The target is a DksA/TraR C4-type zinc finger domain-containing protein from Rhodospirillaceae, possibly a single domain of it. The binder, an antibody Fv, meets it at a mostly helical site.

Target sequence: MCTEPDYNFFLRLLQEQKVQLQELIDNVRDNARPVELDQTKVGRLSRMDAMQSQAMAKETQRRRKTDITRIDAAIKRIKDADYGFCCVCDELIPKKRLEFDPATTTCVQCAQTHARPN

Starting antibody: VH: QVQLVQSGAEVKETGESLNISCKVSGNSSSFFRISWVRQMPGNGLEWMGRIYSGIDYINYRPSFQGHVTISADKSTSTAYLQWRSLKASDTAMYYCARTWQDFGGGGGGLIELDIWGQGTMVTVSS VL: EIVMTQSPLTLPVTPGAPASISCRSSQSLLLSEGIHALDWYLQKPGQSPQLLIYLASNRFSGVPDRFSGSGSGTDFTLKISRVEAEDVGVYYCMQSYEGYDFGQGTRLEIK

Predicted starting complex, target first:
């Protein structure tokens, strides 16, 4: 059976996710559109909703840039043949855990037991 | 706003081929993850398989492997479910549903099957 | 394949009363600290399923706050604090840890 991560799958997945993230970061209009359902209504409450939406959009962009950094680190680990193994116990990290967080370096058990310093 | 629009109901006979579709419309990207889910009459939900369109990667439930083919056309943002030879037991409602990954939205999680198509009823007579 | 077992399978409820639906998996669904690969869906009569709760406890956008999810490991619960007529339908839990498996469904009925 498979005893190694599917490096080709994860490399393609991470590269695609990076492209999508970069597009979202470059699209300044995307960061201001949380909901469009009531755009026909105007007034003081509409302005307050717009200000709150702008603050959330700024935080979303910051997290997107952080995600780019994490993806780049994961791609480097794939190139170094160091991807998909727990950095504490050396066991293979389950595929779904890597799909959930491609940048994770620990299995769930080691993450819960305060893994060794990295 | 993202919507999944499926092709219309089908009435077929045993042994015929069939291709049903699920179009992703709205703010979709070229990379989308679509699952197909079967609901036999009077029964619950059964996942059939999932495609990662941007990387041409497909996961099948083992019981459907070889019986159906899942594919996608990135240029039209459309996923497909195909049979080469229908059986009477293929009579069911078929849904497509997408998986969304939340990049930068406050978590790094996958939101599974968050938007569903309207369903495609397939009736196969012997 | 992970066996998902729901109970009860039929749940008659008086309008305004609370409801609770249990879902048990044959293995742990833990993905990360506090995060489980367990989702809840509602299929109203004649409609497609709709997502209610994702990752065990997160309410999906637009879902009323009377819906809540909890649980860990192999035992999960969906609660409705005050059932309304629009809540009628079949509730499914789904695991997404390894492939997808749905529970059998719980039919909620107004009594």
């Amino acid at each position: 059976m498979c005893t190694e991560p599917d490096y080709n799958f994860f490399l393609r997945l991470l590269q695609e996710q990076k492209v999508q993230l970069q597009e979202l970061i470059d699209n300044v209009r995307d960061n201001a559109r949380p909901v469009e359902l009531d755009q026909t209504k105007v007034g003081r409450l509409s302005r307050m909703d717009a200000m709150q939406s702008q603050a959330m959009a700024k935080e979303t962009q910051r997290r997107r840039k952080t995600d780019i950094t994490r993806i780049d680190a994961a791609i480097k680990r794939i190139k170094d043949a160091d991807y998909g193994f727990c950095c504490v116990c050396d066991e293979l990290i389950p595929k779904k855990r890597l799909e959930f967080d491609p940048a994770t370096t620990t299995c769930v058990q080691c993450a819960q037991t305060h893994a060794r310093p990295n | 706003q993202v919507q999944l629009v499926q092709s219309g109901a089908e009435v077929k006979e045993t042994g015929e081929s069939l291709n049903i579709s699920c179009k992703v419309s709205g703010n979709s990207s070229s990379f989308f993850r679509i699952s197909w889910v079967r609901q036999m009459p009077g029964n619950g939900l059964e996942w059939m398989g999932r495609i990662y369109s941007g990387i041409d990667y497909i996961n099948y439930r083992p019981s459907f492997q070889g019986h159906v083919t899942i594919s996608a056309d990135k240029s039209t943002s459309t996923a497909y479910l195909q049979w080469r030879s229908l059986k009477a037991s293929d009579t069911a409602m078929y849904y497509c549903a997408r998986t969304w990954q939340d990049f930068g939205g406050g978590g790094g999680g996958l939101i599974e099957l968050d938007i569903w198509g309207q369903g495609t009823m397939v009736t196969v007579s012997s | 394949e992970i066996v998902m077992t729901q109970s009860p399978l039929t749940l008659p409820v008086t309008p305004g009363a609370p409801a609770s639906i249990s879902c048990r998996s044959s293995q742990s669904l833990l993905l990360s600290e506090g995060i489980h690969a367990l989702d809840w869906y509602l299929q109203k009569p004649g409609q497609s399923p709709q997502l209610l709760i994702y990752l065990a406890s997160n309410r999906f956008s637009g879902v009323p706050d009377r819906f809540s999810g909890s649980g860990s490991g192999t035992d999960f619960t969906l609660k409705i604090s005050r059932v309304e007529a629009e809540d009628v339908g079949v509730y499914y839990c789904m695991q997404s840890y390894e492939g997808y498996d749905f529970g059998q469904g719980t039919r909620l009925e107004i009594k």

One side of the site includes Phe9, Arg12, Glu16, Gln17 and Gln20. The other includes Lys96, Arg97, Glu99 and Phe100, along with Val108, Ala111 and Gln112. Antibody residues are always marked heavy or light, unmarked residues are the target's, and numbering is sequential along each chain.

Every structure and outcome here comes from computation, not experiment. Each mutant is made from, and compared with, the best design so far, called the parent.

Q: What does light Ser32Asp do?

A: Predicted affinity is far higher, and this mutant becomes the parent. The serine in CDR-L1 rests against Phe100, whereas the aspartate forms a salt bridge with Arg97. That charge pairing probably helps, though the pose also shifts and brings heavy Arg33 into a salt bridge with Glu99.

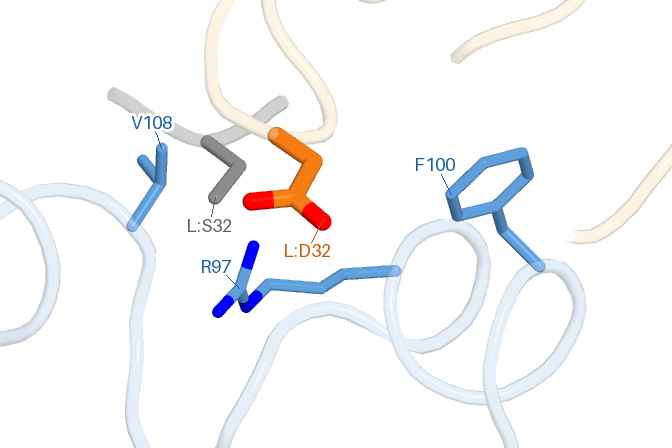
Light Ser32Asp, with the old side chain gray, the new one orange, and the target's Arg97, Phe100 and Val108 blue. The close-ups each come from a single predicted structure, whose polar contacts are dashed; the text follows the consensus of the predictions, so the two can differ.

Q: How does heavy Gln101Tyr fare?

A: It is a far poorer predicted binder. The CDR-H3 glutamine hydrogen-bonds to the backbone of Glu99 and Phe100, and through its own backbone to Gln20. Tyrosine lies against Gln17 in a shifted pose, apparently a poor exchange for those bonds.

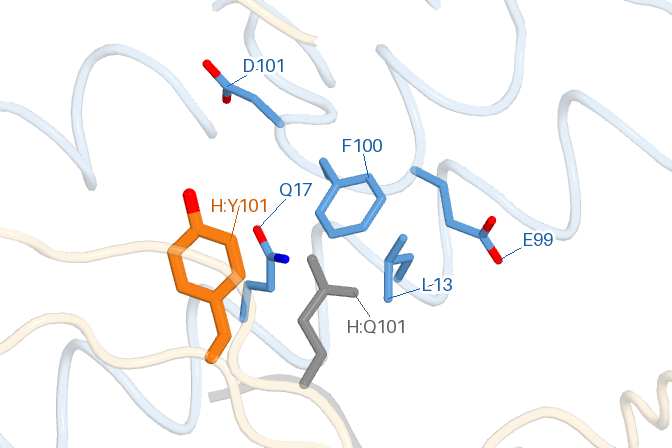
Heavy Gln101Tyr with Gln17, Glu99 and Phe100.

Q: What follows from light Leu30Gln?

A: Predicted affinity is lower. Both side chains touch Val108, but a polar amide probably suits that hydrophobic neighbour less well. The antibody also moves, losing the bond between heavy Gln101 and Gln20.

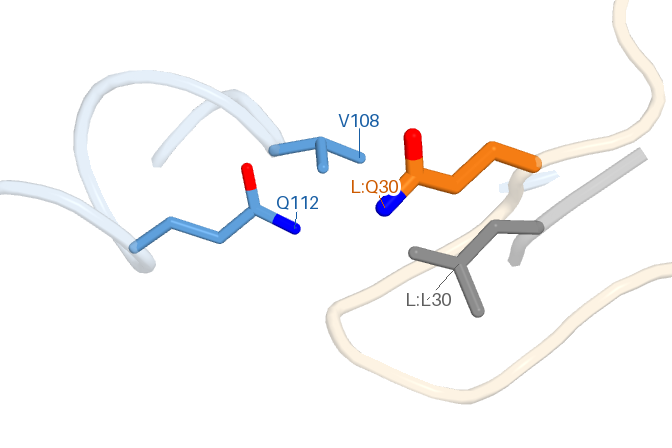
Light Leu30Gln with Val108 and Gln112.

Q: What about heavy Trp100Glu?

A: The change is predicted to be damaging. The tryptophan only grazes Gln20, and glutamate finds no lasting partner. The cost may be indirect, since the pose shifts and neighbouring heavy Gln101 trades its bonds to Gln20, Glu99 and Phe100 for one to Gln17.

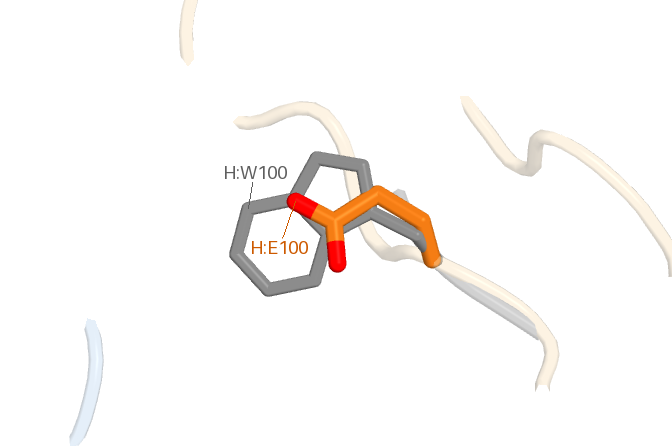
Heavy Trp100Glu, with the parent overlaid on the new pose.

Q: How does heavy Arg33Ile + Tyr52Lys + Phe103Leu compare?

A: Predicted affinity is much lower. Glu99 loses both its salt bridge to heavy Arg33 and its hydrogen bond to heavy Tyr52, and the lysine hardly reaches Phe9, where the tyrosine packed. The leucine settles against Gln17, Gln20 and Leu21 in an altered pose. No one change can be assigned the blame.

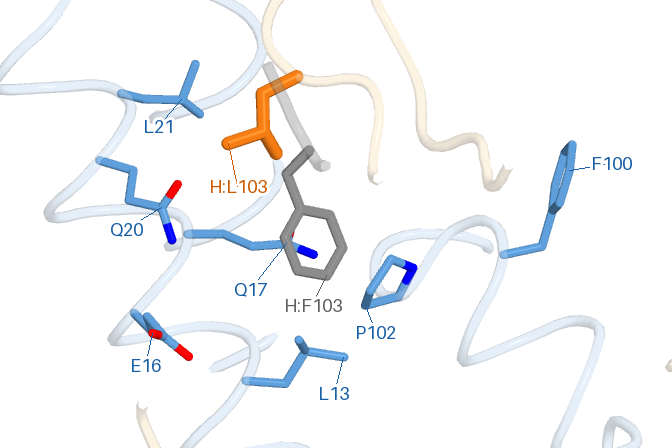
Heavy Phe103Leu with Gln17, Gln20 and Leu21.

Q: What happens with heavy Phe31Ala + light Glu33Pro?

A: This is a poorer predicted binder. The proline gains contact with Ala111 and Gln112, but the small alanine gives up the phenylalanine's packing against Arg12. As the pose moves, heavy Arg33 and heavy Tyr52 also lose their bonds to Glu99. These losses may outweigh the gain.

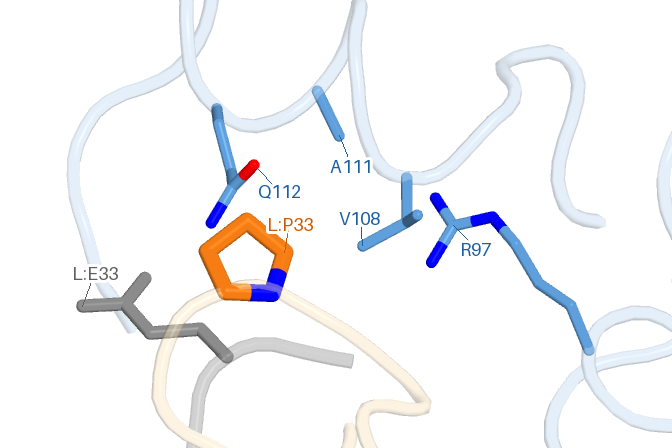
Light Glu33Pro with Arg97, Val108, Ala111 and Gln112.

Q: What is the effect of heavy Phe103His?

A: It is predicted to be severely damaging. In the parent, this CDR-H3 phenylalanine lies against Glu16, Gln17 and Pro102. The mutant cannot be placed reliably on the target, so a need for the larger, less polar ring is only an inference.

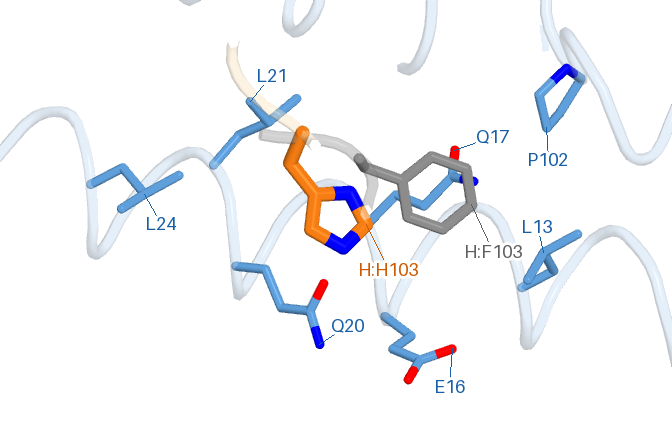
Heavy Phe103His with Glu16, Gln17, Gln20 and Pro102.

Q: How does heavy Ser30Thr + heavy Arg33Phe + light Glu33Pro fare?

A: It is a better predicted binder, and all three changes are carried forward. Heavy Phe33 gives up the Glu99 salt bridge to pack against aromatic Phe9. Light Pro33 again meets Ala111 and Gln112, where glutamate had no stable partner, while heavy position 30 makes no lasting contact before or after. Added packing plausibly helps, but the pose shifts and no change is isolated.

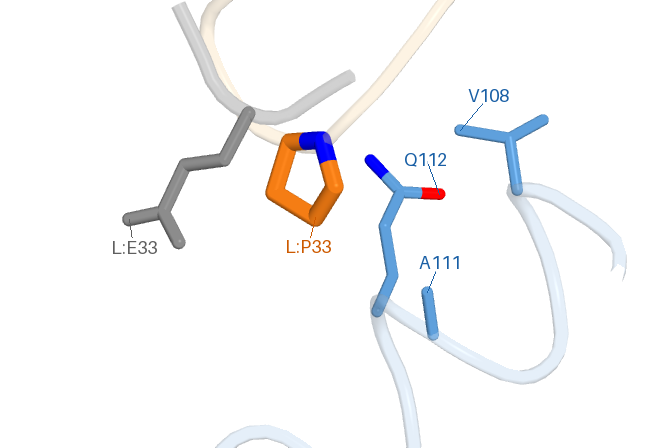
Light Glu33Pro with Val108, Ala111 and Gln112.

Q: What does heavy Gly54Ser + Ile55Val do?

A: The pair is predicted to be tolerated, with about the same result, so the parent stays. In CDR-H2, the serine adds a hydrogen bond to Glu16, while the shorter valine keeps contact with Arg12 but loses Phe9. Gain and loss may cancel.

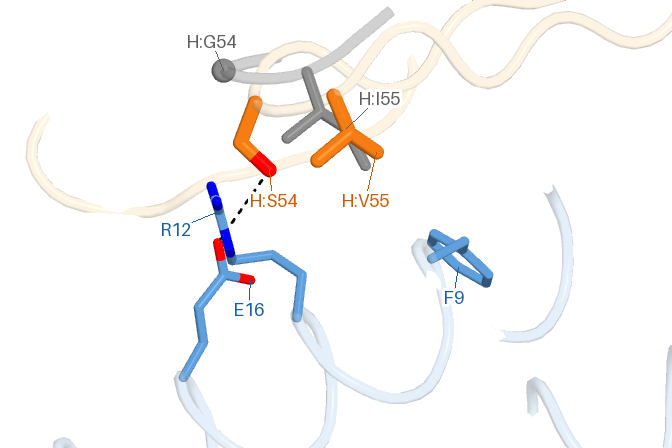
Heavy Gly54Ser + Ile55Val with Phe9, Arg12 and Glu16.

Q: What about light Pro33Glu + Gly99Tyr?

A: Predicted affinity is far lower. Restoring glutamate removes the packing against Ala111 and Gln112. The new CDR-L3 tyrosine hydrogen-bonds to Lys95, while heavy Tyr57 loses its bond to Asp6. Losing the proline is a plausible cause, but so is replacing a flexible glycine.

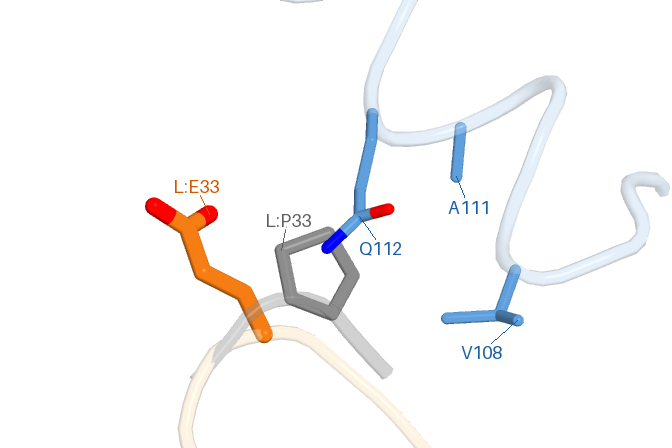
Light Pro33Glu with Val108, Ala111 and Gln112.

Q: What follows from heavy Arg50Asp?

A: The mutant is a much poorer predicted binder. The arginine sits near the like charge of Lys96 but forms a salt bridge with Glu99. The short aspartate engages neither, and light Ser96 loses its backbone bond to Lys96. The bridge seems worth more than relief from repulsion.

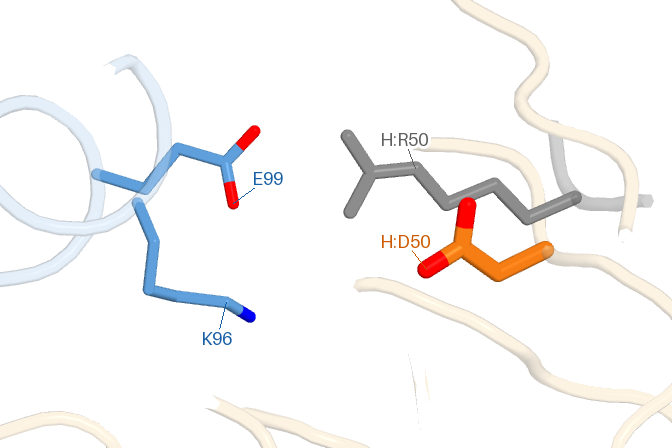
Heavy Arg50Asp with Lys96 and Glu99.

Q: How does heavy Glu112Tyr compare?

A: Predicted affinity falls sharply. The CDR-H3 glutamate forms a salt bridge with Lys96, whereas the neutral tyrosine holds no contact. New packing elsewhere, against Leu21 and Phe100, apparently cannot replace the charge pair.

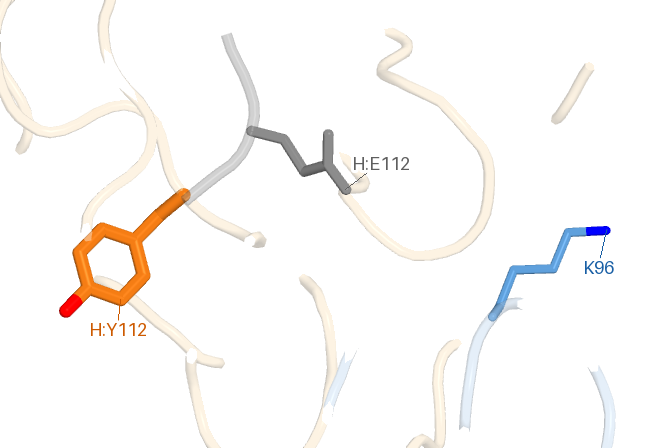
Heavy Glu112Tyr with Lys96.

Q: What happens with heavy Ser29Tyr + Arg50Leu + Gly109Ala?

A: Together they are predicted to be very damaging. In the parent, the serine brushes Gln20, the arginine pairs with Glu99, and the glycine bonds backbone to backbone with Phe100. Leucine cannot keep the salt bridge, but the mutant's placement is too uncertain for contacts to explain the result.

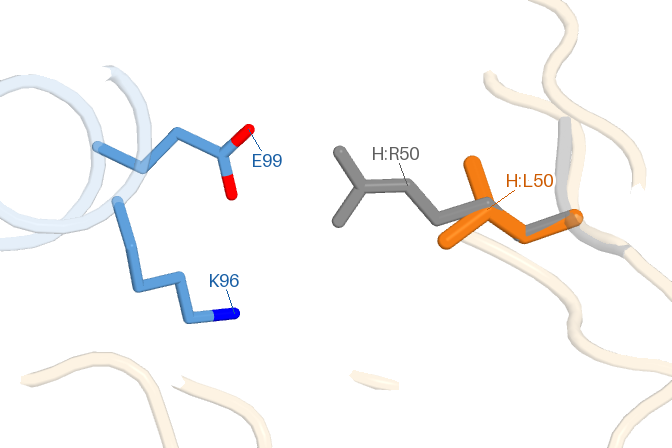
Heavy Arg50Leu overlaid on the parent's pose, with Lys96 and Glu99.

Q: What is the effect of heavy Phe103Val + Gly107Tyr + Gly109Pro?

A: Predicted affinity is lower. The tyrosine adds a hydrogen bond to Gln17 and packing that includes Ile71 and Pro102. However, valine loses the phenylalanine's close fit against Leu13, Gln17 and Gln20, and proline, which has no backbone NH, loses the bond to Phe100. The new contacts seem not to compensate.

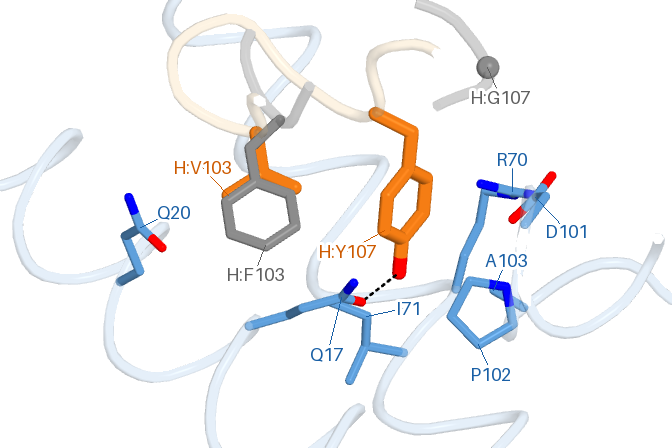
Heavy Phe103Val + Gly107Tyr with Gln17, Gln20, Ile71 and Pro102, the parent overlaid on the new pose.

Q: How does heavy Tyr52Leu + Glu112Tyr fare?

A: It is a far poorer predicted binder. Leucine preserves contact with Phe9, but the Lys96 salt bridge disappears again. Heavy Glu112Tyr alone is enough for a large predicted loss, so this says little about the leucine.

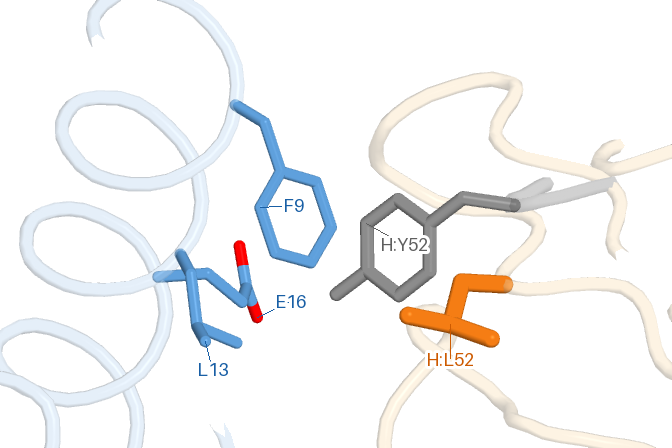
Heavy Tyr52Leu with Phe9, Leu13 and Glu16.

Q: What about heavy Phe103Tyr + light Leu31Gln + light Pro33Leu?

A: Predicted affinity is much lower. Three packing positions change at once, including light Leu31, which lies against Lys96 and Phe100 in the parent. Added polarity may be unwelcome, but no dependable pose emerges to show the cause.

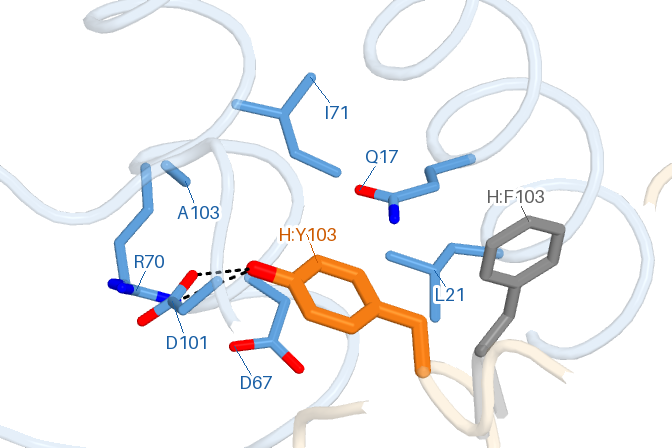
Heavy Phe103Tyr with Gln17, Leu21, Asp67 and Ile71.

Q: What does heavy Gly54Ser + light Tyr97Phe do?

A: The pair is predicted to be advantageous and is kept. Where glycine only skims Arg12, serine again hydrogen-bonds to Glu16, now with heavy Ile55 intact. The phenylalanine retains the tyrosine's contact with Pro94, and heavy Leu110 gains packing against Phe100. Either change, or both, may be responsible.

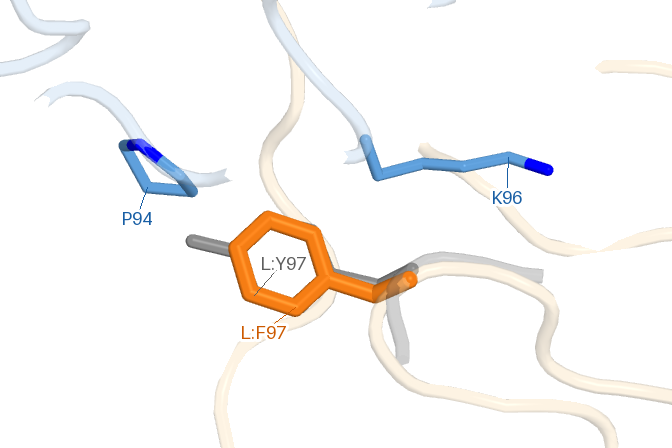
Light Tyr97Phe with Pro94 and Lys96.

This mutant is the best design overall and a far better predicted binder than the start, with a confidently modelled interface. It carries heavy Ser30Thr + Arg33Phe + Gly54Ser and light Ser32Asp + Glu33Pro + Tyr97Phe.

Final antibody: VH: QVQLVQSGAEVKETGESLNISCKVSGNSSTFFFISWVRQMPGNGLEWMGRIYSSIDYINYRPSFQGHVTISADKSTSTAYLQWRSLKASDTAMYYCARTWQDFGGGGGGLIELDIWGQGTMVTVSS VL: EIVMTQSPLTLPVTPGAPASISCRSSQSLLLDPGIHALDWYLQKPGQSPQLLIYLASNRFSGVPDRFSGSGSGTDFTLKISRVEAEDVGVYYCMQSFEGYDFGQGTRLEIK

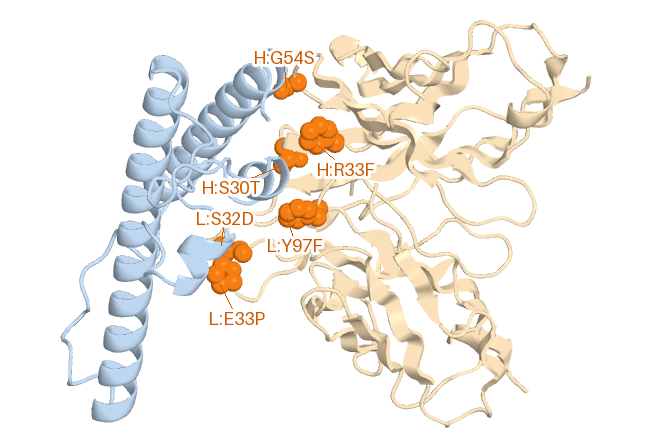
The final complex, with the target pale blue, the antibody pale orange, and side chains that differ from the start as orange spheres.

The predictions favor a binder that matches the target's charged helix: acidic side chains at light 32 for Arg97 and heavy 112 for Lys96, and arginine at heavy 50 for Glu99. Single changes support each of these, as well as hydrophobic leucine at light 30 against Val108 and phenylalanine at heavy 103 against Gln17 and Gln20.

With less certainty, because they arrive in combinations, the predictions favor an aromatic ring at heavy 33 for Phe9, a small hydroxyl at heavy 54 for Glu16, and proline at light 33 for Ala111 and Gln112. In the final model, heavy Tyr52, Ile55 and Tyr57 also surround the target's Phe9, while heavy Leu110, light Leu31 and light Ile35 cover its Phe100.

The predictions argue against breaking those three salt bridges, making light 30 or heavy 103 more polar, and disturbing heavy Trp100 or heavy Gln101, which may help set the pose. A new contact is worth having only if it outweighs those it displaces.